# Editing a nanobody against a KTSC domain-containing protein

The surface covered by this nanobody (VHH) consisted of helices, their neighbouring loops and a little strand, and it mixed charged, polar and nonpolar side chains. It belongs to a KTSC domain-containing protein from Bacteroidota, and the sequence used may be just one domain. All structures and binding outcomes here were computed, and none came from an assay.

Target: MPSTVIKRFTYDSKKARLYVTFLSGKVYAYLNVPESVYEEMKAALSKGKYLNEYVKGKYEFKAV

Starting nanobody: QVQLQESGGGLVQAGGSLRLSCAASGITSSRYSMAWYRQTPGKQRERIAIIYFLGITKYVDSVKGRFTISRDDAKNTMYLQMNSLIPEDTAVYYCNLELPISGGAENFWGRGTQVTVSS

In silico complex, binder last:
Amino acid sequence: MPSTVIKRFTYDSKKARLYVTFLSGKVYAYLNVPESVYEEMKAALSKGKYLNEYVKGKYEFKAV
Amino acid sequence: QVQLQESGGGLVQAGGSLRLSCAASGITSSRYSMAWYRQTPGKQRERIAIIYFLGITKYVDSVKGRFTISRDDAKNTMYLQMNSLIPEDTAVYYCNLELPISGGAENFWGRGTQVTVSS
């Protein structure tokens, strides 16, 4: 399986895009992500669980 | 339909306190954030405090240490405790509720409540 462990993530507030870099080196941009989702992900105990529960499947994404 | 009703505004002397409330009805999900904005005539509406559904809070610098946002999820009600008020806090205060949805978010607004701080 490819790694899904998050290395880092950033947010572009002007475009409402959440950029997630995985340990594998892959980067995905999640589109139309509200700032509240980014702020809560920053505060979550598990970034990976948060991404899976509240981001994946709810926002379109593309490989960067 | 989500509806928001602010209350608790009014006239207060500088140094005084007010507590604003925002009651939400028509909510179909517990996963929402709420915020207070304020606006003076001729200026853009400014978010001054926000509370996220996980309980995290953030404030703009001008109100840190003086204002406290809180929420009572059983009542779907948010509060803003405003202490050490100064004339520059005079504004219309609006309640905002944001519901994350697939592909974006929905935003709902109250009608606003006037806070006037006299010197």

Residues are numbered sequentially along each chain, not by an antibody scheme. Each round edited the best design so far, called the template, and was compared with it.

## Round 1: G103W

Per the model, binding moved downward after G103W in CDR3. Neither the starting design nor the variant could be placed reliably on the target, so no contact explained the decline.

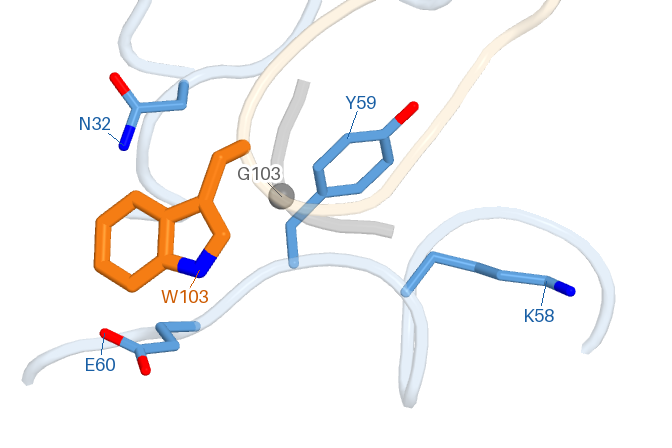
G103W near target N32, K58, Y59 and E60, with the old side chain gray, the new one orange and target residues blue. Throughout, dashed lines are the polar contacts of just the one model drawn; the description keeps to bonds found in a majority of the models.

## Round 2: G104S

G104S, at the next CDR3 position, reduced predicted binding. Serine adds a small polar side chain and restricts the backbone, but the placement remained too uncertain to show whether either mattered.

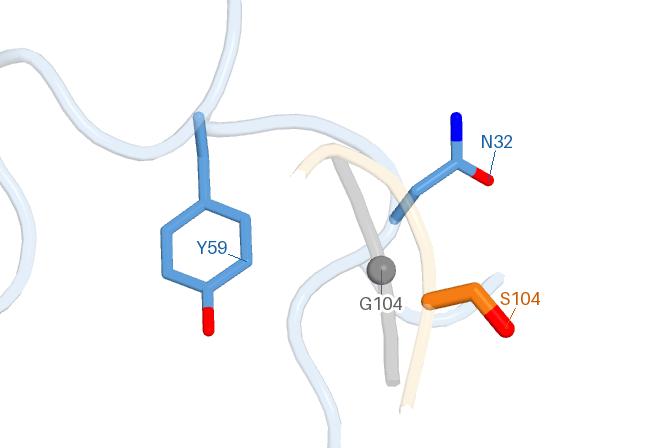
G104S near target N32 and Y59.

## Round 3: P100A

With P100A in CDR3, the binder appeared in the model to bind about as tightly as before. Removing the proline ring did not settle its position, and the template stayed.

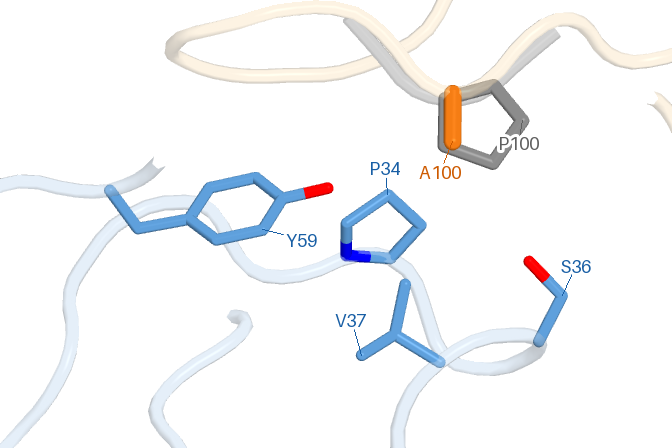
P100A near target P34, S36, V37 and Y59.

## Round 4: G104T

From what the model said, G104T likely diminished binding. Like serine, branched threonine fared worse than glycine, again without trustworthy contacts to inspect.

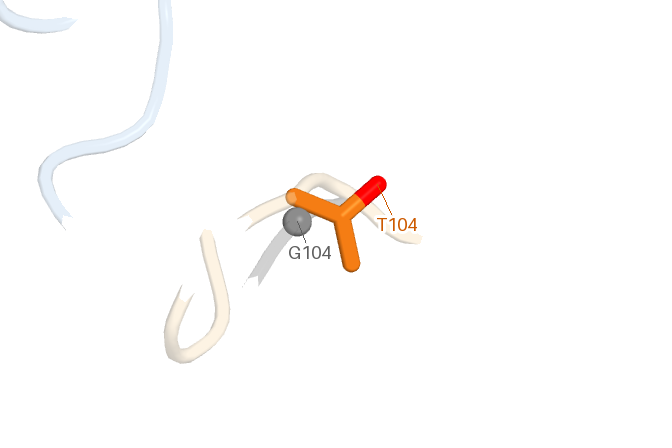
G104T, with the old binder laid onto the new pose and no target residue close enough to draw.

## Round 5: P100Y

After P100Y, modelled binding moved neither up nor down to any real extent. An aromatic ring, like alanine, left the binding mode unresolved, and the edit was not kept.

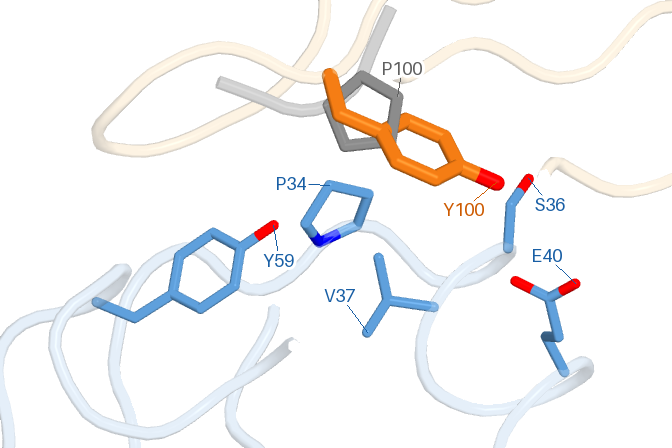
P100Y near target P34, S36, V37, E40 and Y59.

## Round 6: E98F

E98F, which exchanged a CDR3 carboxylate for a nonpolar ring, reduced predicted binding. No dependable pose showed why, and the starting design remained the template.

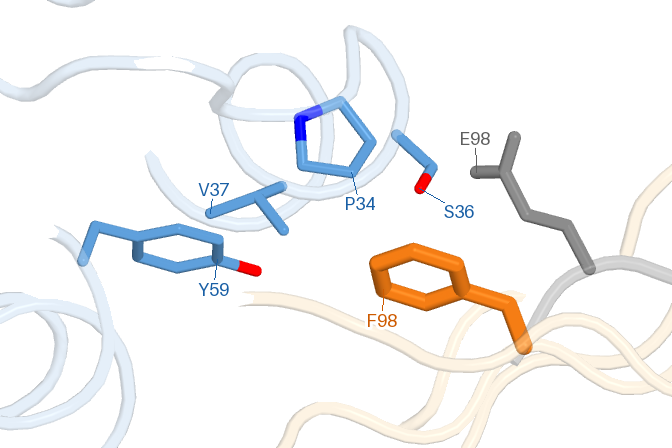
E98F near target P34, S36, V37 and Y59.

## Round 7: R31H and S102R

With R31H in CDR1 and S102R in CDR3, the binder appeared in the model to bind more tightly, and it now had a credible pose. Its H31 hydrogen-bonded to target E40, Y50 and K58 and rested against Y54, an arrangement suited to a ring that is both polar and aromatic. Its R102 hydrogen-bonded to the backbone of target G57 and lay along K58. This round could not divide the credit between the edits, and both entered the template.

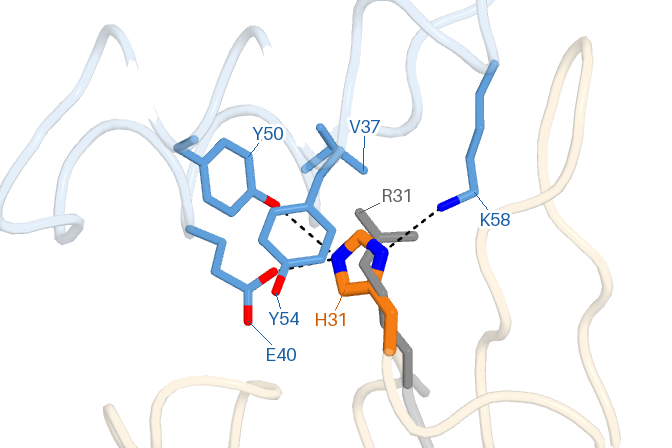
R31H near target V37, E40, Y50, Y54 and K58.

## Round 8: A105W

From what the model said, A105W in CDR3 likely enhanced binding. Alanine had touched only target P34, whereas tryptophan spread across A16, N32, V33 and P34. Binder P100 also gained contact with P34, although H31 lost its hydrogen bond to target K58. The broad indole ring plausibly buried more of this largely nonpolar patch, and W105 was carried forward.

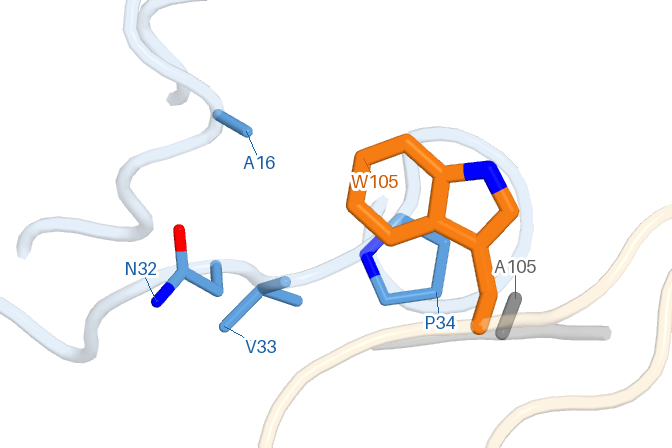
A105W near target A16, N32, V33 and P34.

## Round 9: P100I

Per the model, binding moved sharply downward after P100I. Proline had contacted target P34 and V37, but isoleucine retained only P34. Binder H31 lost its hydrogen bond to target E40, F53 its packing against E40, and G104 its backbone hydrogen bond to Y59. New contacts from H31 to target K58 and from binder L54 to target Y54 did not compensate.

Proline may have held CDR3 in a shape that fitted this surface. Alanine and tyrosine had perhaps been tolerated because there was then no settled interface to disturb.

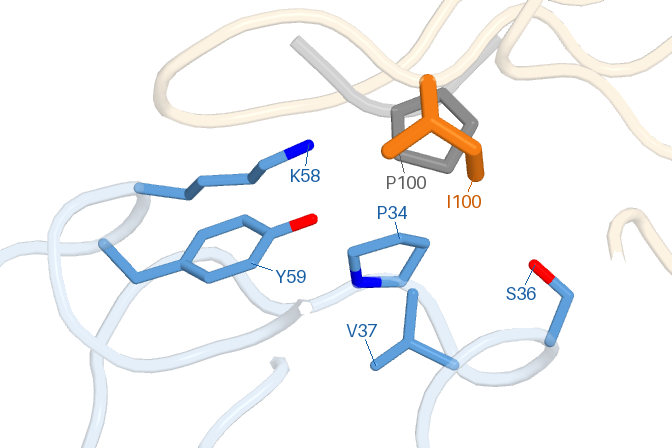
P100I near target P34, S36, V37, K58 and Y59.

## Round 10: I56N

I56N in CDR2 boosted predicted binding. Isoleucine and asparagine both sat against target A43, so the contacts did not explain the gain. A polar side chain may simply have suited a spot near solvent. N56 joined the template.

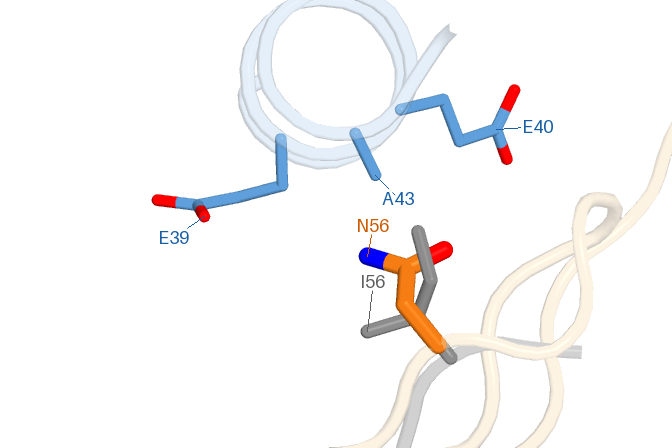
I56N near target E39, E40 and A43.

## Round 11: G104S

With G104S, now tried on the updated template, the binder appeared in the model to bind far less tightly. The backbone of G104 had hydrogen-bonded to target Y59, whereas the serine variant could not be positioned reliably. Together with the earlier serine and threonine results, this suggested that the loop needed glycine's small size or backbone freedom.

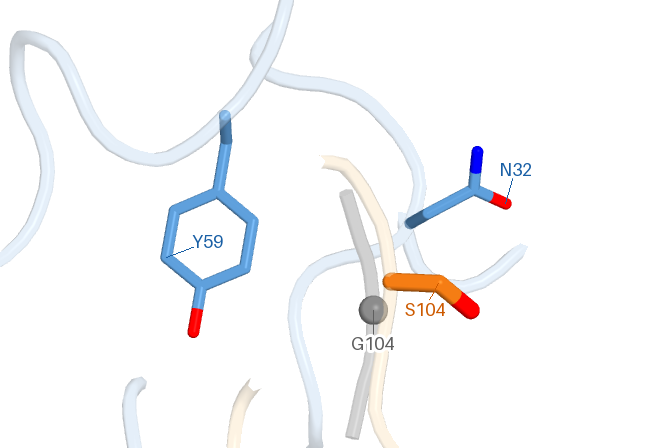
G104S near target N32 and Y59.

## Round 12: Y52L

From what the model said, Y52L in CDR2 likely diminished binding greatly. Leucine touched the same target residues as tyrosine, S36, E39 and E40, but the surroundings changed. Binder H31 lost its hydrogen bonds to target E40 and Y50, and binder L54 lost contact with A44. A new salt bridge from binder R47 to target E39 and a backbone hydrogen bond from L54 to E40 did not offset this. The flat ring probably helped seat the neighbouring residues against the helix.

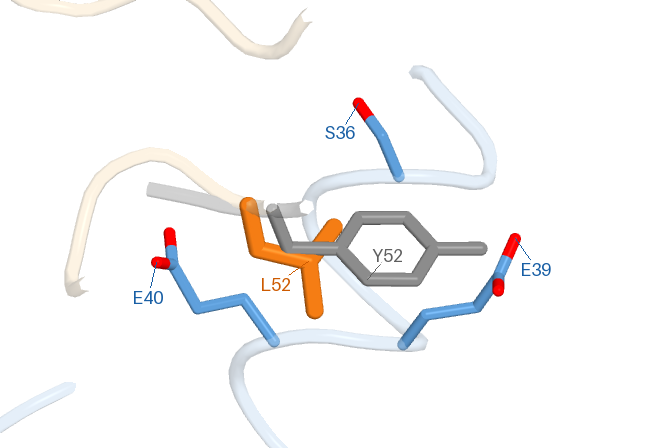
Y52L near target S36, E39 and E40.

## Round 13: H31R

Modelled binding moved steeply downward after H31R, which restored the original CDR1 residue. Arginine kept the contacts with target Y50 and Y54 and formed a salt bridge with E40, where histidine had made a hydrogen bond. However, binder Y52 lost contact with E40, and F53 lost both its backbone hydrogen bond to E40 and its packing against Y54.

The longer side chain may have crowded CDR2 away from the target, outweighing the charge pair. This reversal isolated H31 as valuable in this template, while leaving the contribution of R102 open.

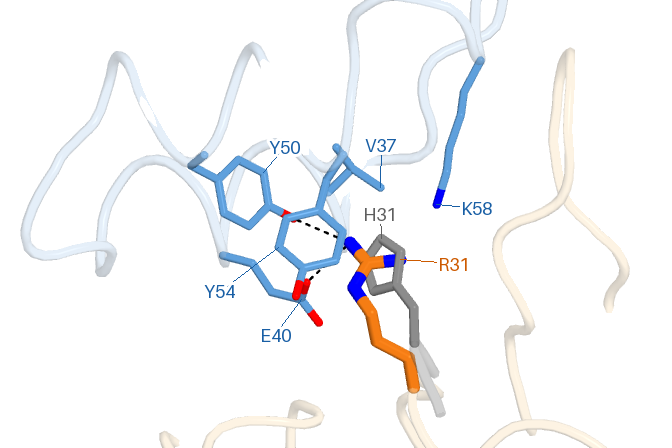
H31R near target V37, E40, Y50, Y54 and K58.

## Round 14: G104E

G104E greatly reduced predicted binding. The template's backbone hydrogen bond to target Y59 gave way to an uncertain placement of the whole binder. Since uncharged replacements had also lost ground, giving up glycine was a likelier cause than charge alone.

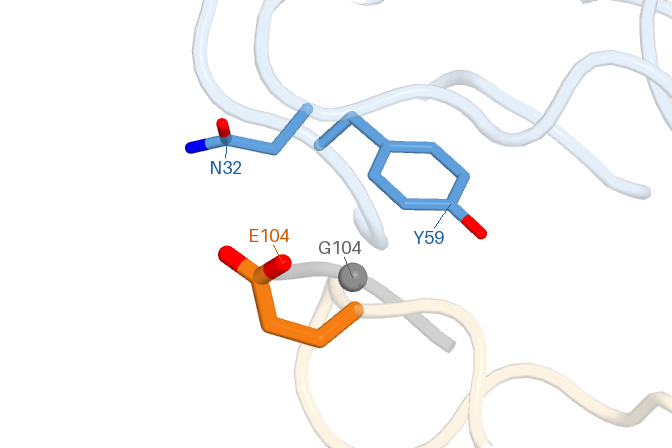
G104E near target N32 and Y59, with the variant laid onto the earlier design's pose.

## Round 15: F53L

With F53L in CDR2, the binder appeared in the model to bind much less tightly. Phenylalanine had packed against target E40 and Y54 while its backbone hydrogen-bonded to E40. The leucine variant had no dependable pose, suggesting that the site needed the ring's size and flat shape as well as its hydrophobicity.

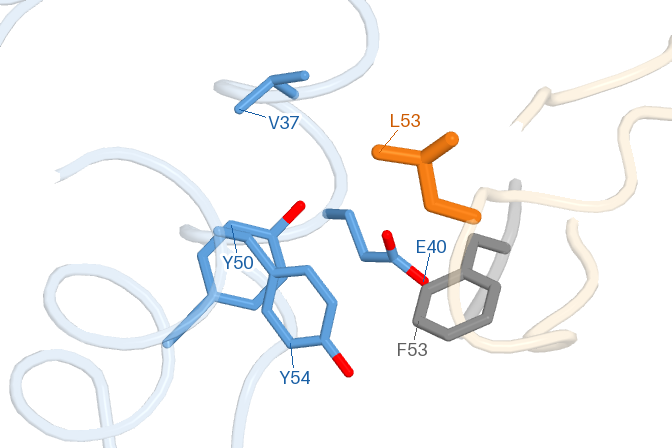
F53L near target V37, E40, Y50 and Y54.

## Round 16: P100M and R102E

From what the model said, P100M and R102E together likely weakened binding severely. Binder P100 had rested on target P34 and V37, and R102 had engaged G57 and K58, but the variant could not be placed with confidence. Methionine lacks proline's rigidity, and glutamate cannot donate hydrogen bonds as arginine does. Either edit, or both, could have been responsible.

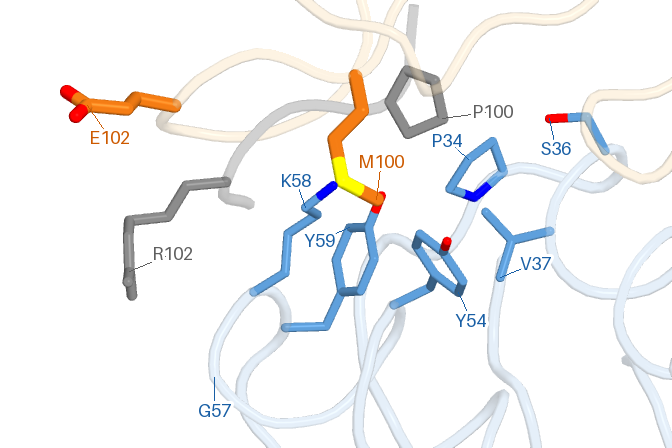
P100M and R102E near target P34, S36, V37, Y54, G57, K58 and Y59, with the variant laid onto the earlier design's pose.

## What the target wants from a binder

The best design was the template from round 10, carrying R31H, I56N, S102R and A105W. Its predicted binding was far better than that of the starting design, although the modelled interface was only moderately confident.

Final nanobody: QVQLQESGGGLVQAGGSLRLSCAASGITSSHYSMAWYRQTPGKQRERIAIIYFLGNTKYVDSVKGRFTISRDDAKNTMYLQMNSLIPEDTAVYYCNLELPIRGGWENFWGRGTQVTVSS

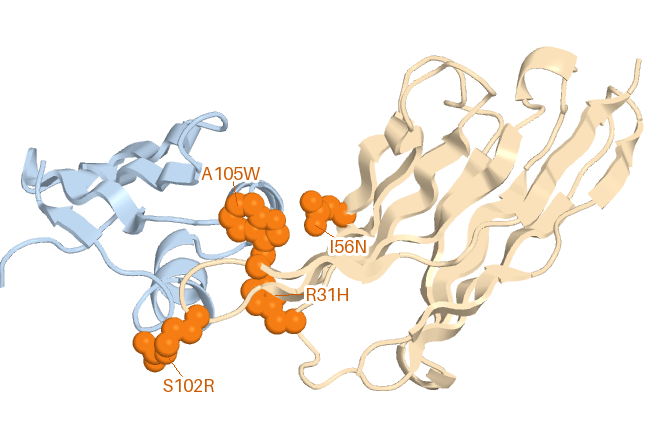
The final complex, with the target pale blue, the binder pale orange and side chains that differ from the start as orange spheres.

On the target's helices, the predictions favored rings around E40: compact, polar H31 reaching Y50 and Y54, with aromatic Y52 and F53 alongside. They also preferred polar N56 to isoleucine beside target A43. Binder L54 covered target E40, A44 and Y50, binder K58 formed a salt bridge with E39, and binder E98 hydrogen-bonded to S36, though neither L54 nor K58 was varied.

In CDR3, the predictions favored rigid P100 against target P34 and V37, and a large aromatic, W105, over A16 and N32 to P34. Between them, binder R102 engaged the backbone of target G57, while G103 and G104 used their own backbones to hydrogen-bond to target K58 and Y59.

The predictions argued against replacing either glycine, P100 or E98, against leucine at binder positions 52 and 53, and against arginine at 31. A new salt bridge was not enough when neighbouring packing and hydrogen bonds were lost with it.